# Antibody variants against a Methylobacteriaceae tail terminator

The starting design is an antibody Fv modelled against strands and loops of the tail terminator from Methylobacteriaceae. Its heavy chain faces acidic residues, while its light chain covers a hydrophobic patch. Every structure and binding outcome here is computed, not measured.

Target sequence: MPSKREQVIEAVAALVKAALPKAAHYRNEVKQRTIPTNGYVNVDDGDPGDPEVTLNPTTWIYEHELPVEVAANAYGTKTAEQRLDAMLQAIGGAVAADRTLGGLCDYLQVSAAATEPLTAEGAKVSRLAVVGITAVYGTTDPLN

Starting design: VH: EVTLKESGPALVKPTQTLTLTCTFSGFRLLFKRVGAGWIRQPPGKALEWLANIDKYGNKYYNPSLKNRLTISKDTSKNQVVLTMTNMDPVDTATYYCARASRRTFMVWGQGTMVTVSS VL: DIQMTQSPSSLSASVGDRVTITCLASEDIILGVAWYQQKPGKAPKLLIYAAILLESGVPSRFSGSGSGTDYTLTISSLQPEDFATYYCQQSYSYPPTFGGGTKVEIK

The two are predicted to dock like this:
């Protein structure tokens, strides 16, 4: 059975994939890629960081931010910006509909997006956003 | 791999303002949401925390340095900047920046030695 | 402010020795302790956080323990590369504060 940390990462990736089923989905992708027609999403494991500890019982509480890269290109009459915004809205809606990852975490939060343009490739214009999806979860075993 | 590098003057005169810059490299995605801190170490002495800026942009300062410190982030340059006013010879130290997770310093820069003398 | 009293201030040990370094916090810090190693002329390196969690890439001979106000860093079998100054730091509340350091030297 995977660790609590791994279960949370997998659940976030699944939530995002369900929100954007036609996009390409990657995990920890480090190479820059050509943007597919329906865009892509890349979920980074992030760093769970320094936990807060509570007692009785000893509980390790993580505020684990997963960086999520979202990329879109222009298509038809819609700009890359408009299509990226739609992808971000889909992710935000999916988080709002399941703030606990089905009870796997105590709270799921989305931070504000940071956006940047990408160089045009062929006839397509593209844009990239990065959002943080933060899962707050506790465990009594920080390695499980 | 994430690396940090401090830059700034090696020599500062008393009463001048020190500005130190920490440049983060190896971040792919979310520098804007990175927590950072500054710590100094006088020669032969223990570490002293100066300031943090957390992933939300909240700023925290060592209360013993009474409004001498300002920390900020420049997300366009992947930099964290520390300004320290009214420098004194007792402020001679190696200054480190670090990536912070809450109040723990996960990754440290190599440090930059700052000497304060006339 | 939470004071961290680190002991000893220095120690001499032989390769292979078990080394313990202690930190006493002025109030309960609920496992909010980090341990750093600093070699001469180098930046500190995180070894242990949350009192007991080993940072990635740190050898398993390093371990942390403790509760309440009393915390310990242990090196189970000292290696030549472990000559350094070690610092504890409470991470429980602002301002984060450091112990005075423990210099570990070869006998």
């Amino acid at each position: 059975m995977p660790s609590k940390r791994e279960q949370v990462i997998e659940a976030v990736a699944a939530l995002v994939k369900a929100a954007l089923p036609k996009a390409a989905h990657y995990r920890n992708e480090v190479k820059q890629r050509t943007i597919p027609t329906n865009g892509y999403v890349n979920v980074d494991d992030g760093d769970p960081g320094d936990p807060e500890v509570t007692l009785n019982p000893t509980t390790w509480i993580y505020e684990h931010e997963l960086p999520v890269e979202v990329a879109a290109n222009a298509y038809g009459t819609k700009t890359a910006e408009q299509r990226l915004d739609a992808m971000l809205q889909a992710i935000g809606g999916a988080v709002a509909a399941d703030r606990t990852l089905g009870g796997l975490c105590d709270y799921l939060q989305v931070s504000a997006a940071a956006t940047e343009p990408l160089t045009a490739e062929g006839a397509k214009v593209s844009r990239l956003a990065v959002v943080g999806i933060t899962a707050v979860y506790g465990t009594t075993d920080p390695l499980n | 791999e994430v690396t940090l590098k401090e830059s700034g003057p090696a020599l500062v005169k008393p009463t001048q303002t020190l500005t130190l810059t920490c440049t983060f490299s190896g971040f792919r995605l979310l520098f804007k949401r990175v927590g950072a801190g500054w710590i100094r170490q006088p020669p032969g002495k223990a570490l002293e925390w100066l300031a943090n800026i957390d992933k939300y942009g909240n700023k925290y300062y060592n209360p013993s340095l009474k409004n001498r410190l300002t920390i900020s982030k420049d997300t366009s340059k992947n930099q964290v900047v520390l300004t320290m006013t009214n420098m004194d010879p007792v402020d001679t130290a190696t200054y480190y920046c670090a990536r912070a997770s809450r109040r723990t310093f996960m990754v440290w820069g190599q440090g930059t030695m700052v000497t304060v003398s006339s | 402010d939470i004071q961290m009293t680190q002991s000893p201030s220095s120690l001499s040990a032989s390769v292979g020795d078990r080394v313990t370094i202690t930190c006493l916090a002025s109030e309960d810090i609920i496992l909010g302790v980090a341990w750093y190693q600093q070699k001469p002329g180098k930046a500190p390196k995180l070894l242990i956080y949350a009192a007991i969690l080993l940072e990635s890439g740190v050898p398993s001979r390093f371990s942390g323990s403790g509760s309440g106000t009393d915390y310990t860093l242990t090196i189970s079998s000292l290696q030549p590369e472990d000559f350094a100054t070690y610092y504890c730091q409470q991470s429980y509340s602002y301002p984060p504060t450091f112990g005075g350091g423990t210099k570990v030297e070869i006998k």

Numbering runs sequentially along each chain. Heavy-chain Arg33, Lys55, Arg99 and Arg102 form salt bridges with target Glu65, Glu63, Asp47 and Glu52, respectively. The light chain rests on target Pro51, Val53, Leu55, Trp60 and Pro142. Each step is compared with the baseline, the best design up to that point.

## 1. What follows from changing heavy-chain arginine 102 to asparagine?

The variant ranks lower and is set aside. In CDR-H3, the arginine pairs with target Glu52 and hydrogen-bonds to the backbone of target Asp50. The shorter, neutral asparagine probably cannot do both jobs, although the variant has no reliable pose to confirm this.

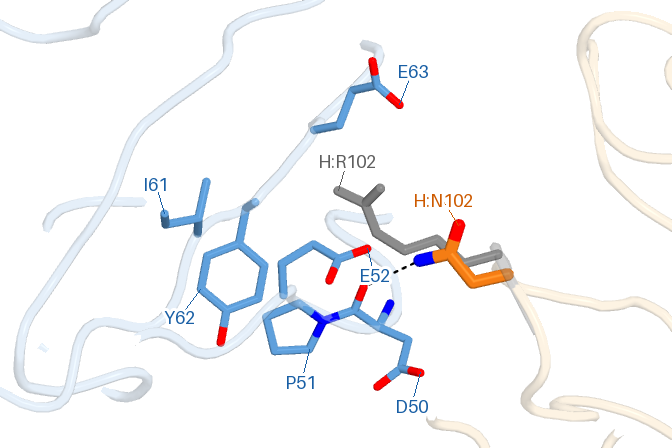
Heavy-chain arginine 102 (gray) to asparagine (orange), with target residues including Asp50 and Glu52 in blue. Each close-up shows one of several predicted models, with close polar atoms joined by dashes; only those that persist from model to model count as bonds in the text.

## 2. How does heavy-chain arginine 99 to histidine fare?

The calculation disfavors it, so the arginine stays. This CDR-H3 residue forms a salt bridge with target Asp47. Histidine's placement is uncertain, but being shorter and mostly uncharged, it is plausibly a poorer partner for a carboxylate.

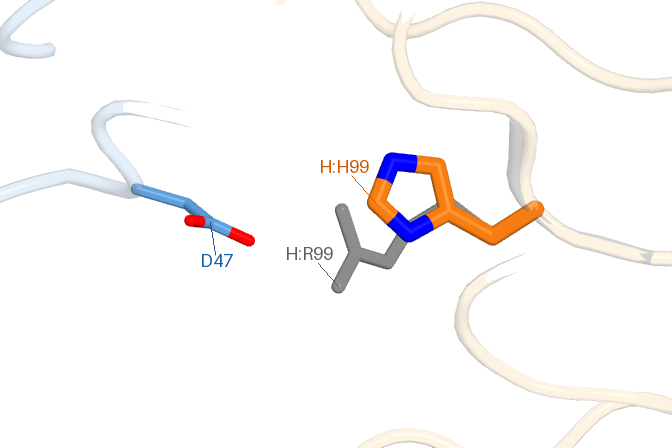
Heavy-chain arginine 99 to histidine, laid onto the earlier pose beside target Asp47.

## 3. What does heavy-chain serine 101 to threonine do?

The predicted effect is negative, and serine is retained. From CDR-H3, it lies against target Gly49 and Asp50 and hydrogen-bonds to the latter's backbone. Threonine's extra methyl group may crowd this close approach, though the model cannot place it dependably.

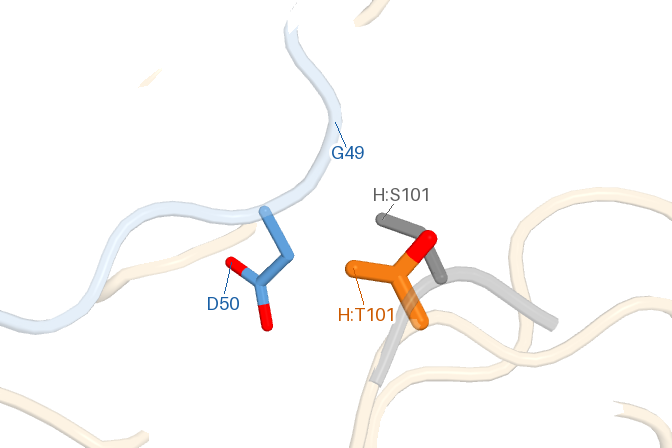
Heavy-chain serine 101 to threonine, with target Gly49 and Asp50.

## 4. Where does heavy-chain arginine 33 to asparagine rank?

It ranks higher and becomes the baseline. The CDR-H1 arginine makes a salt bridge with target Glu65 and a hydrogen bond to target Ser111. Asparagine instead packs against Glu65 and hydrogen-bonds to it, suggesting that a compact amide fits here better than a long, charged side chain.

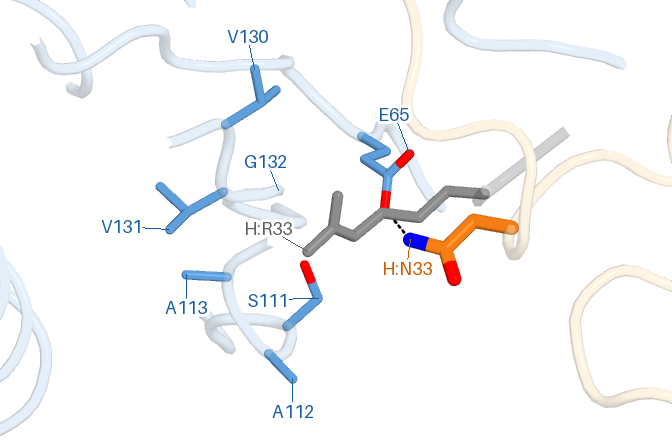
Heavy-chain arginine 33 to asparagine, with target residues including Glu65 and Ser111.

## 5. What is the effect of light-chain leucine 31 to tyrosine?

This mutation is predicted to boost binding and is carried forward. Like leucine, the CDR-L1 tyrosine rests on target Val53 and Trp60, but it also reaches target Thr58. The ring's broader coverage apparently outweighs a contact lost elsewhere, between heavy-chain Leu30 and target Val131.

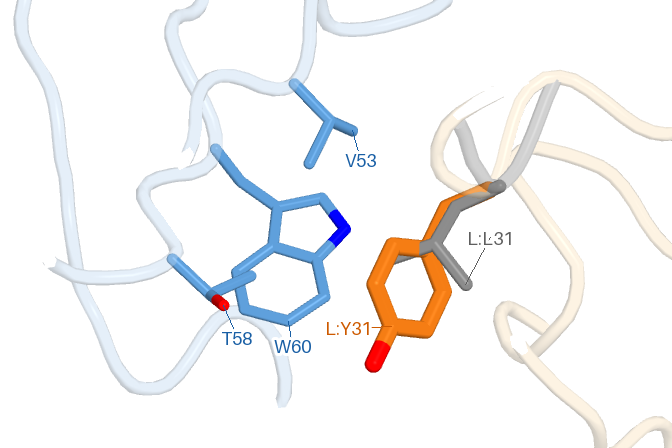
Light-chain leucine 31 to tyrosine, with target Val53, Thr58 and Trp60.

## 6. How does light-chain alanine 50 to tryptophan compare?

It ranks far lower and is dropped. The CDR-L2 alanine sets its methyl group directly against target Pro51. No trustworthy pose emerges with tryptophan, whose bulky rings probably lack room there.

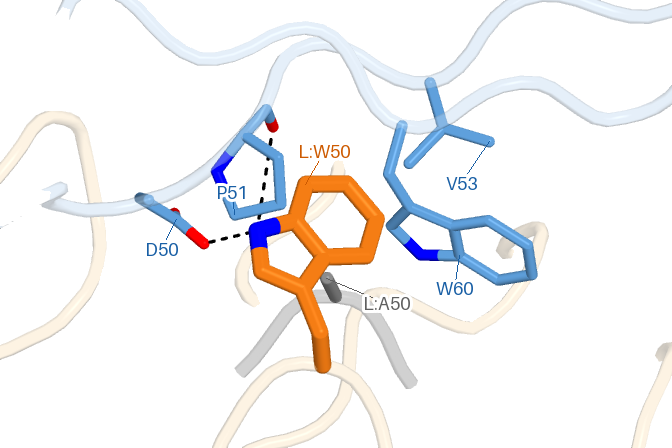
Light-chain alanine 50 to tryptophan, with target Asp50, Pro51, Val53 and Trp60.

## 7. What comes of pairing heavy-chain asparagine 33 to arginine with heavy-chain serine 101 to aspartate?

The pair is disfavored by the calculation, leaving the baseline intact. Arginine gives up asparagine's hydrogen bond and only grazes target Glu65 and Ser111. Aspartate still touches target Asp50, but loses the backbone hydrogen bond and brings negative charge near target Asp47.

Elsewhere, heavy-chain Phe31 replaces heavy-chain Leu29 against target Val130, heavy-chain Arg28 loses a salt bridge with target Glu69, and light-chain Tyr31 leaves target Thr58. Repulsion may contribute, but this pair also reverses step 4, so aspartate's share is unclear.

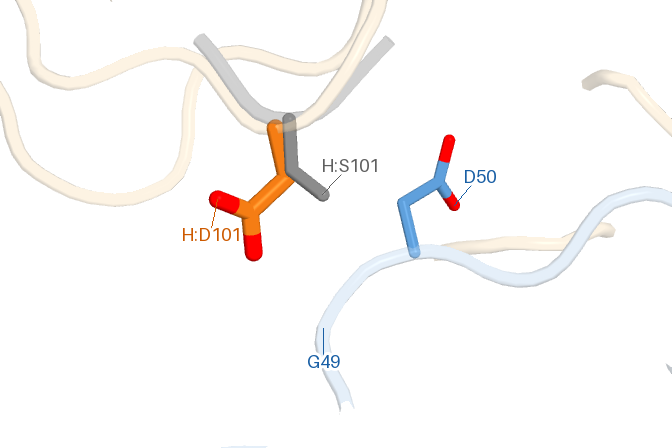
Heavy-chain serine 101 to aspartate, with target Gly49 and Asp50.

## 8. How do heavy-chain methionine 106 to phenylalanine and light-chain tyrosine 92 to arginine fare together?

The predicted effect is positive, and both join the baseline. Neither original residue touches the target consistently. Now the CDR-H3 phenylalanine lies against target Asp50, and the CDR-L3 arginine hydrogen-bonds to the backbone of target Val53. Heavy-chain Arg102 also gains a salt bridge with Asp50 and packing against target Pro51. A broad ring and a long hydrogen-bond donor may each close a gap, but their contributions cannot be separated.

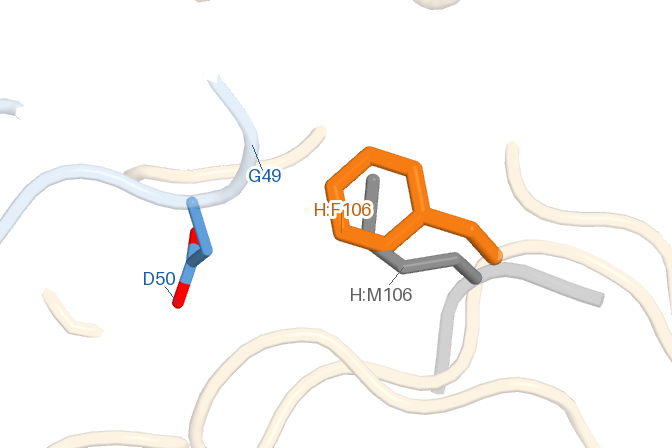
Heavy-chain methionine 106 to phenylalanine, with target Gly49 and Asp50.

## 9. What about heavy-chain arginine 28 to leucine with heavy-chain phenylalanine 106 to leucine?

Together they are predicted to diminish binding sharply, and neither is kept. In CDR-H1, leucine forfeits arginine's salt bridge with target Asp44 and its hydrogen bond to the backbone of target Glu29. In CDR-H3, leucine merely brushes target Asp47, without phenylalanine's contact with target Asp50.

Heavy-chain Arg102 also loses its packing and salt bridge with Asp50, while heavy-chain Leu29 trades target Pro67 for Glu116. Either mutation, or both, could be responsible.

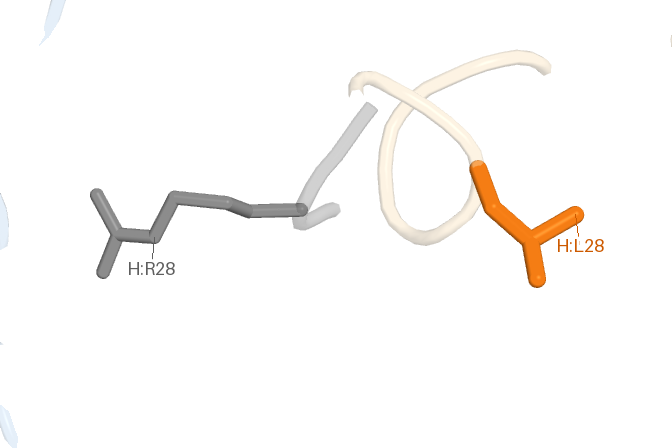
Heavy-chain arginine 28 to leucine, with the old binder laid onto the new pose and no target residue near enough to draw.

## 10. Where does heavy-chain serine 101 to leucine land?

The calculation strongly disfavors it, so serine remains. Leucine has no hydroxyl to offer the backbone of target Asp50, and its position is unresolved. Since threonine ranks lower and the larger leucine far lower, limited space is a reasonable inference.

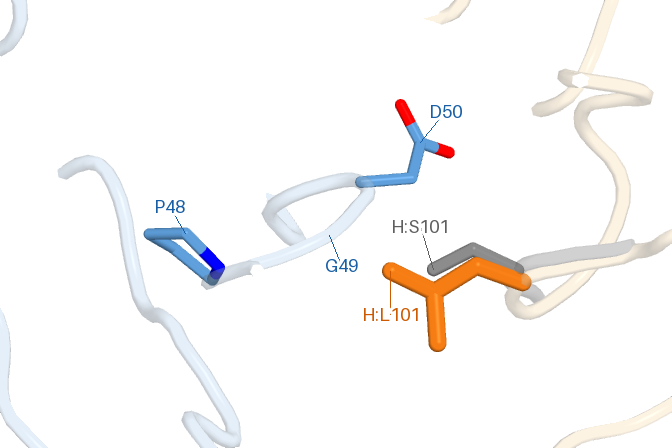
Heavy-chain serine 101 to leucine, laid onto the earlier pose beside target Pro48, Gly49 and Asp50.

## 11. What happens with light-chain isoleucine 30 to methionine plus light-chain alanine 50 to glycine?

The combination ranks lower and is not adopted. The CDR-L1 isoleucine touches target Val53 and Leu55, whereas methionine keeps only Leu55. Glycine loses alanine's contact with target Pro51 and just skims target Asp50 and Trp60.

Heavy-chain Arg102 loses its salt bridge with Asp50, and light-chain Arg92 its hydrogen bond to Val53. Looser hydrophobic packing may explain the result, though neither mutation is tested alone.

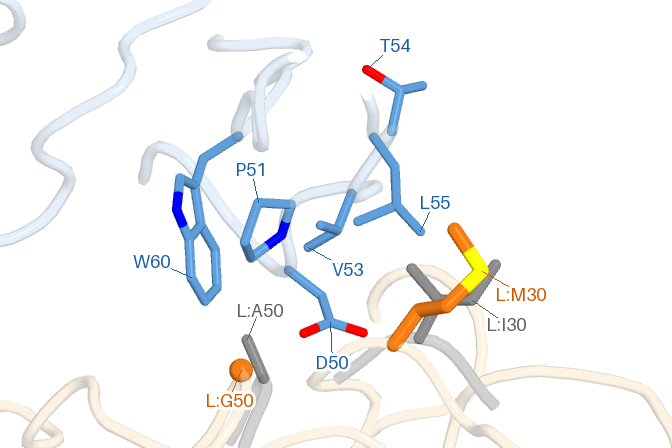
Light-chain isoleucine 30 to methionine and alanine 50 to glycine, with target residues including Pro51, Val53 and Leu55.

## 12. What does heavy-chain lysine 55 to alanine do?

The ranking is essentially unchanged, and the baseline stands. Although this CDR-H2 lysine pairs with target Glu63 in the starting design, in the baseline it only grazes target Glu65, so there seems little to lose. Alanine makes no lasting contact, while heavy-chain Ser101 gains one with target Gly49.

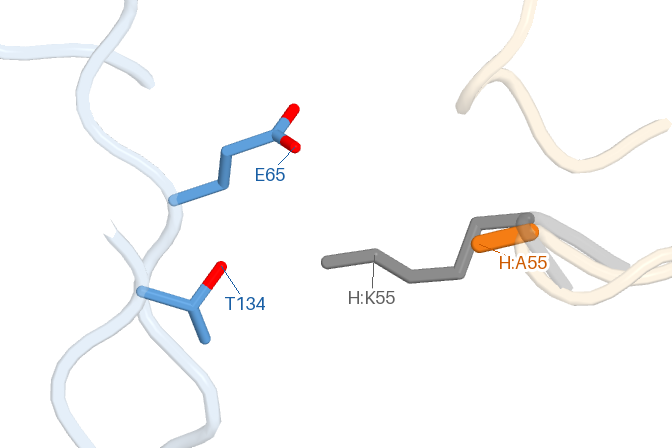
Heavy-chain lysine 55 to alanine, with target Glu65 and Thr134.

## 13. How does heavy-chain arginine 28 to tyrosine compare?

The predicted effect is about neutral, so arginine stays. Its bonds to target Glu29 and Asp44 disappear, and tyrosine finds no stable partner. The salt bridge from heavy-chain Arg102 to target Asp50 and the hydrogen bond from light-chain Arg92 to target Val53 also vanish.

The contacts do not explain why the rank holds. This tolerance hints that losing heavy-chain Phe106 matters in step 9, although tyrosine and leucine need not behave alike.

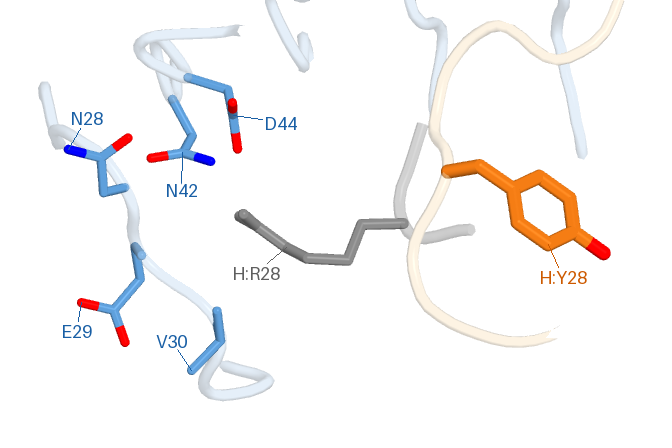
Heavy-chain arginine 28 to tyrosine, with target residues including Glu29 and Asp44.

## 14. What is the effect of light-chain isoleucine 52 to phenylalanine?

It is predicted to diminish binding, and isoleucine is kept. The CDR-L2 phenylalanine preserves the contact with target Trp60 and adds target Pro142, while heavy-chain Arg102 loses its salt bridge with target Asp50. The ring may shift the fit, but step 13 loses that bridge without penalty, so the cause is uncertain.

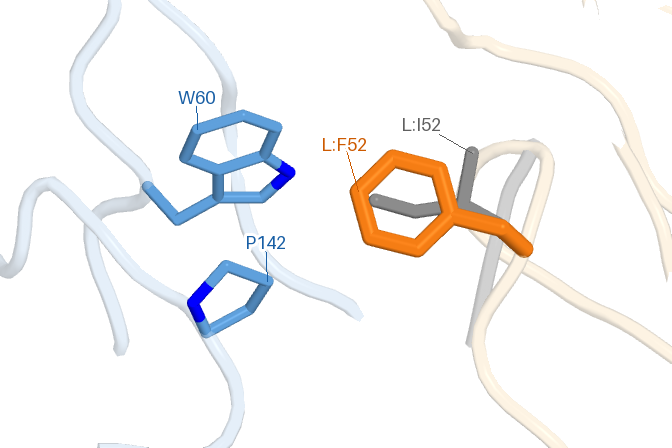
Light-chain isoleucine 52 to phenylalanine, with target Trp60 and Pro142.

## Which design ranks highest?

The design from step 8 leads, ranking far higher than the start, with a moderately confident predicted interface. It carries heavy-chain Asn33 and Phe106 and light-chain Tyr31 and Arg92.

Final design: VH: EVTLKESGPALVKPTQTLTLTCTFSGFRLLFKNVGAGWIRQPPGKALEWLANIDKYGNKYYNPSLKNRLTISKDTSKNQVVLTMTNMDPVDTATYYCARASRRTFFVWGQGTMVTVSS VL: DIQMTQSPSSLSASVGDRVTITCLASEDIIYGVAWYQQKPGKAPKLLIYAAILLESGVPSRFSGSGSGTDYTLTISSLQPEDFATYYCQQSRSYPPTFGGGTKVEIK

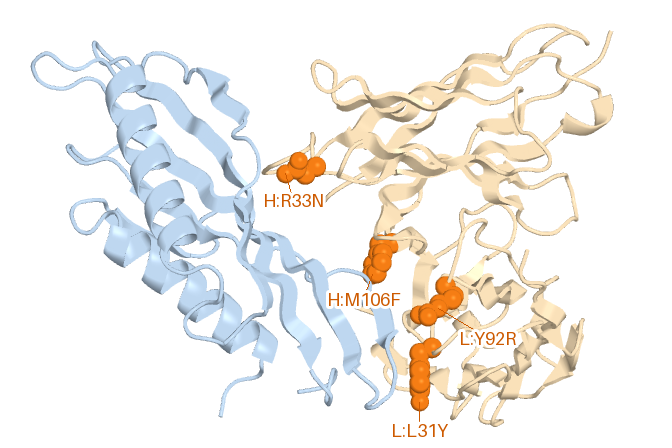
The whole final complex, with the target pale blue, the binder pale orange and side chains that differ from the start as orange spheres.

## What does this target want from a binder?

Around target Asp47, Asp50 and Glu52, the predictions favor long, positive side chains at heavy-chain 99 and 102, with a small serine at 101. Charge is not preferred everywhere: heavy-chain Asn33 outranks arginine beside target Glu65, and heavy-chain Lys55 and Arg28 each tolerate an uncharged replacement.

On the hydrophobic patch around target Pro51, Val53 and Trp60, the calculations favor aromatic Tyr31, small Ala50 and branched Ile52 in the light chain, and more tentatively Ile30. An aromatic ring at heavy-chain 106 and an arginine at light-chain 92 are favored as a pair.

The predictions argue most clearly against bulk at heavy-chain 101 and light-chain 50. They also discourage shorter, neutral replacements for the CDR-H3 arginines and, less certainly, negative charge near target Asp47.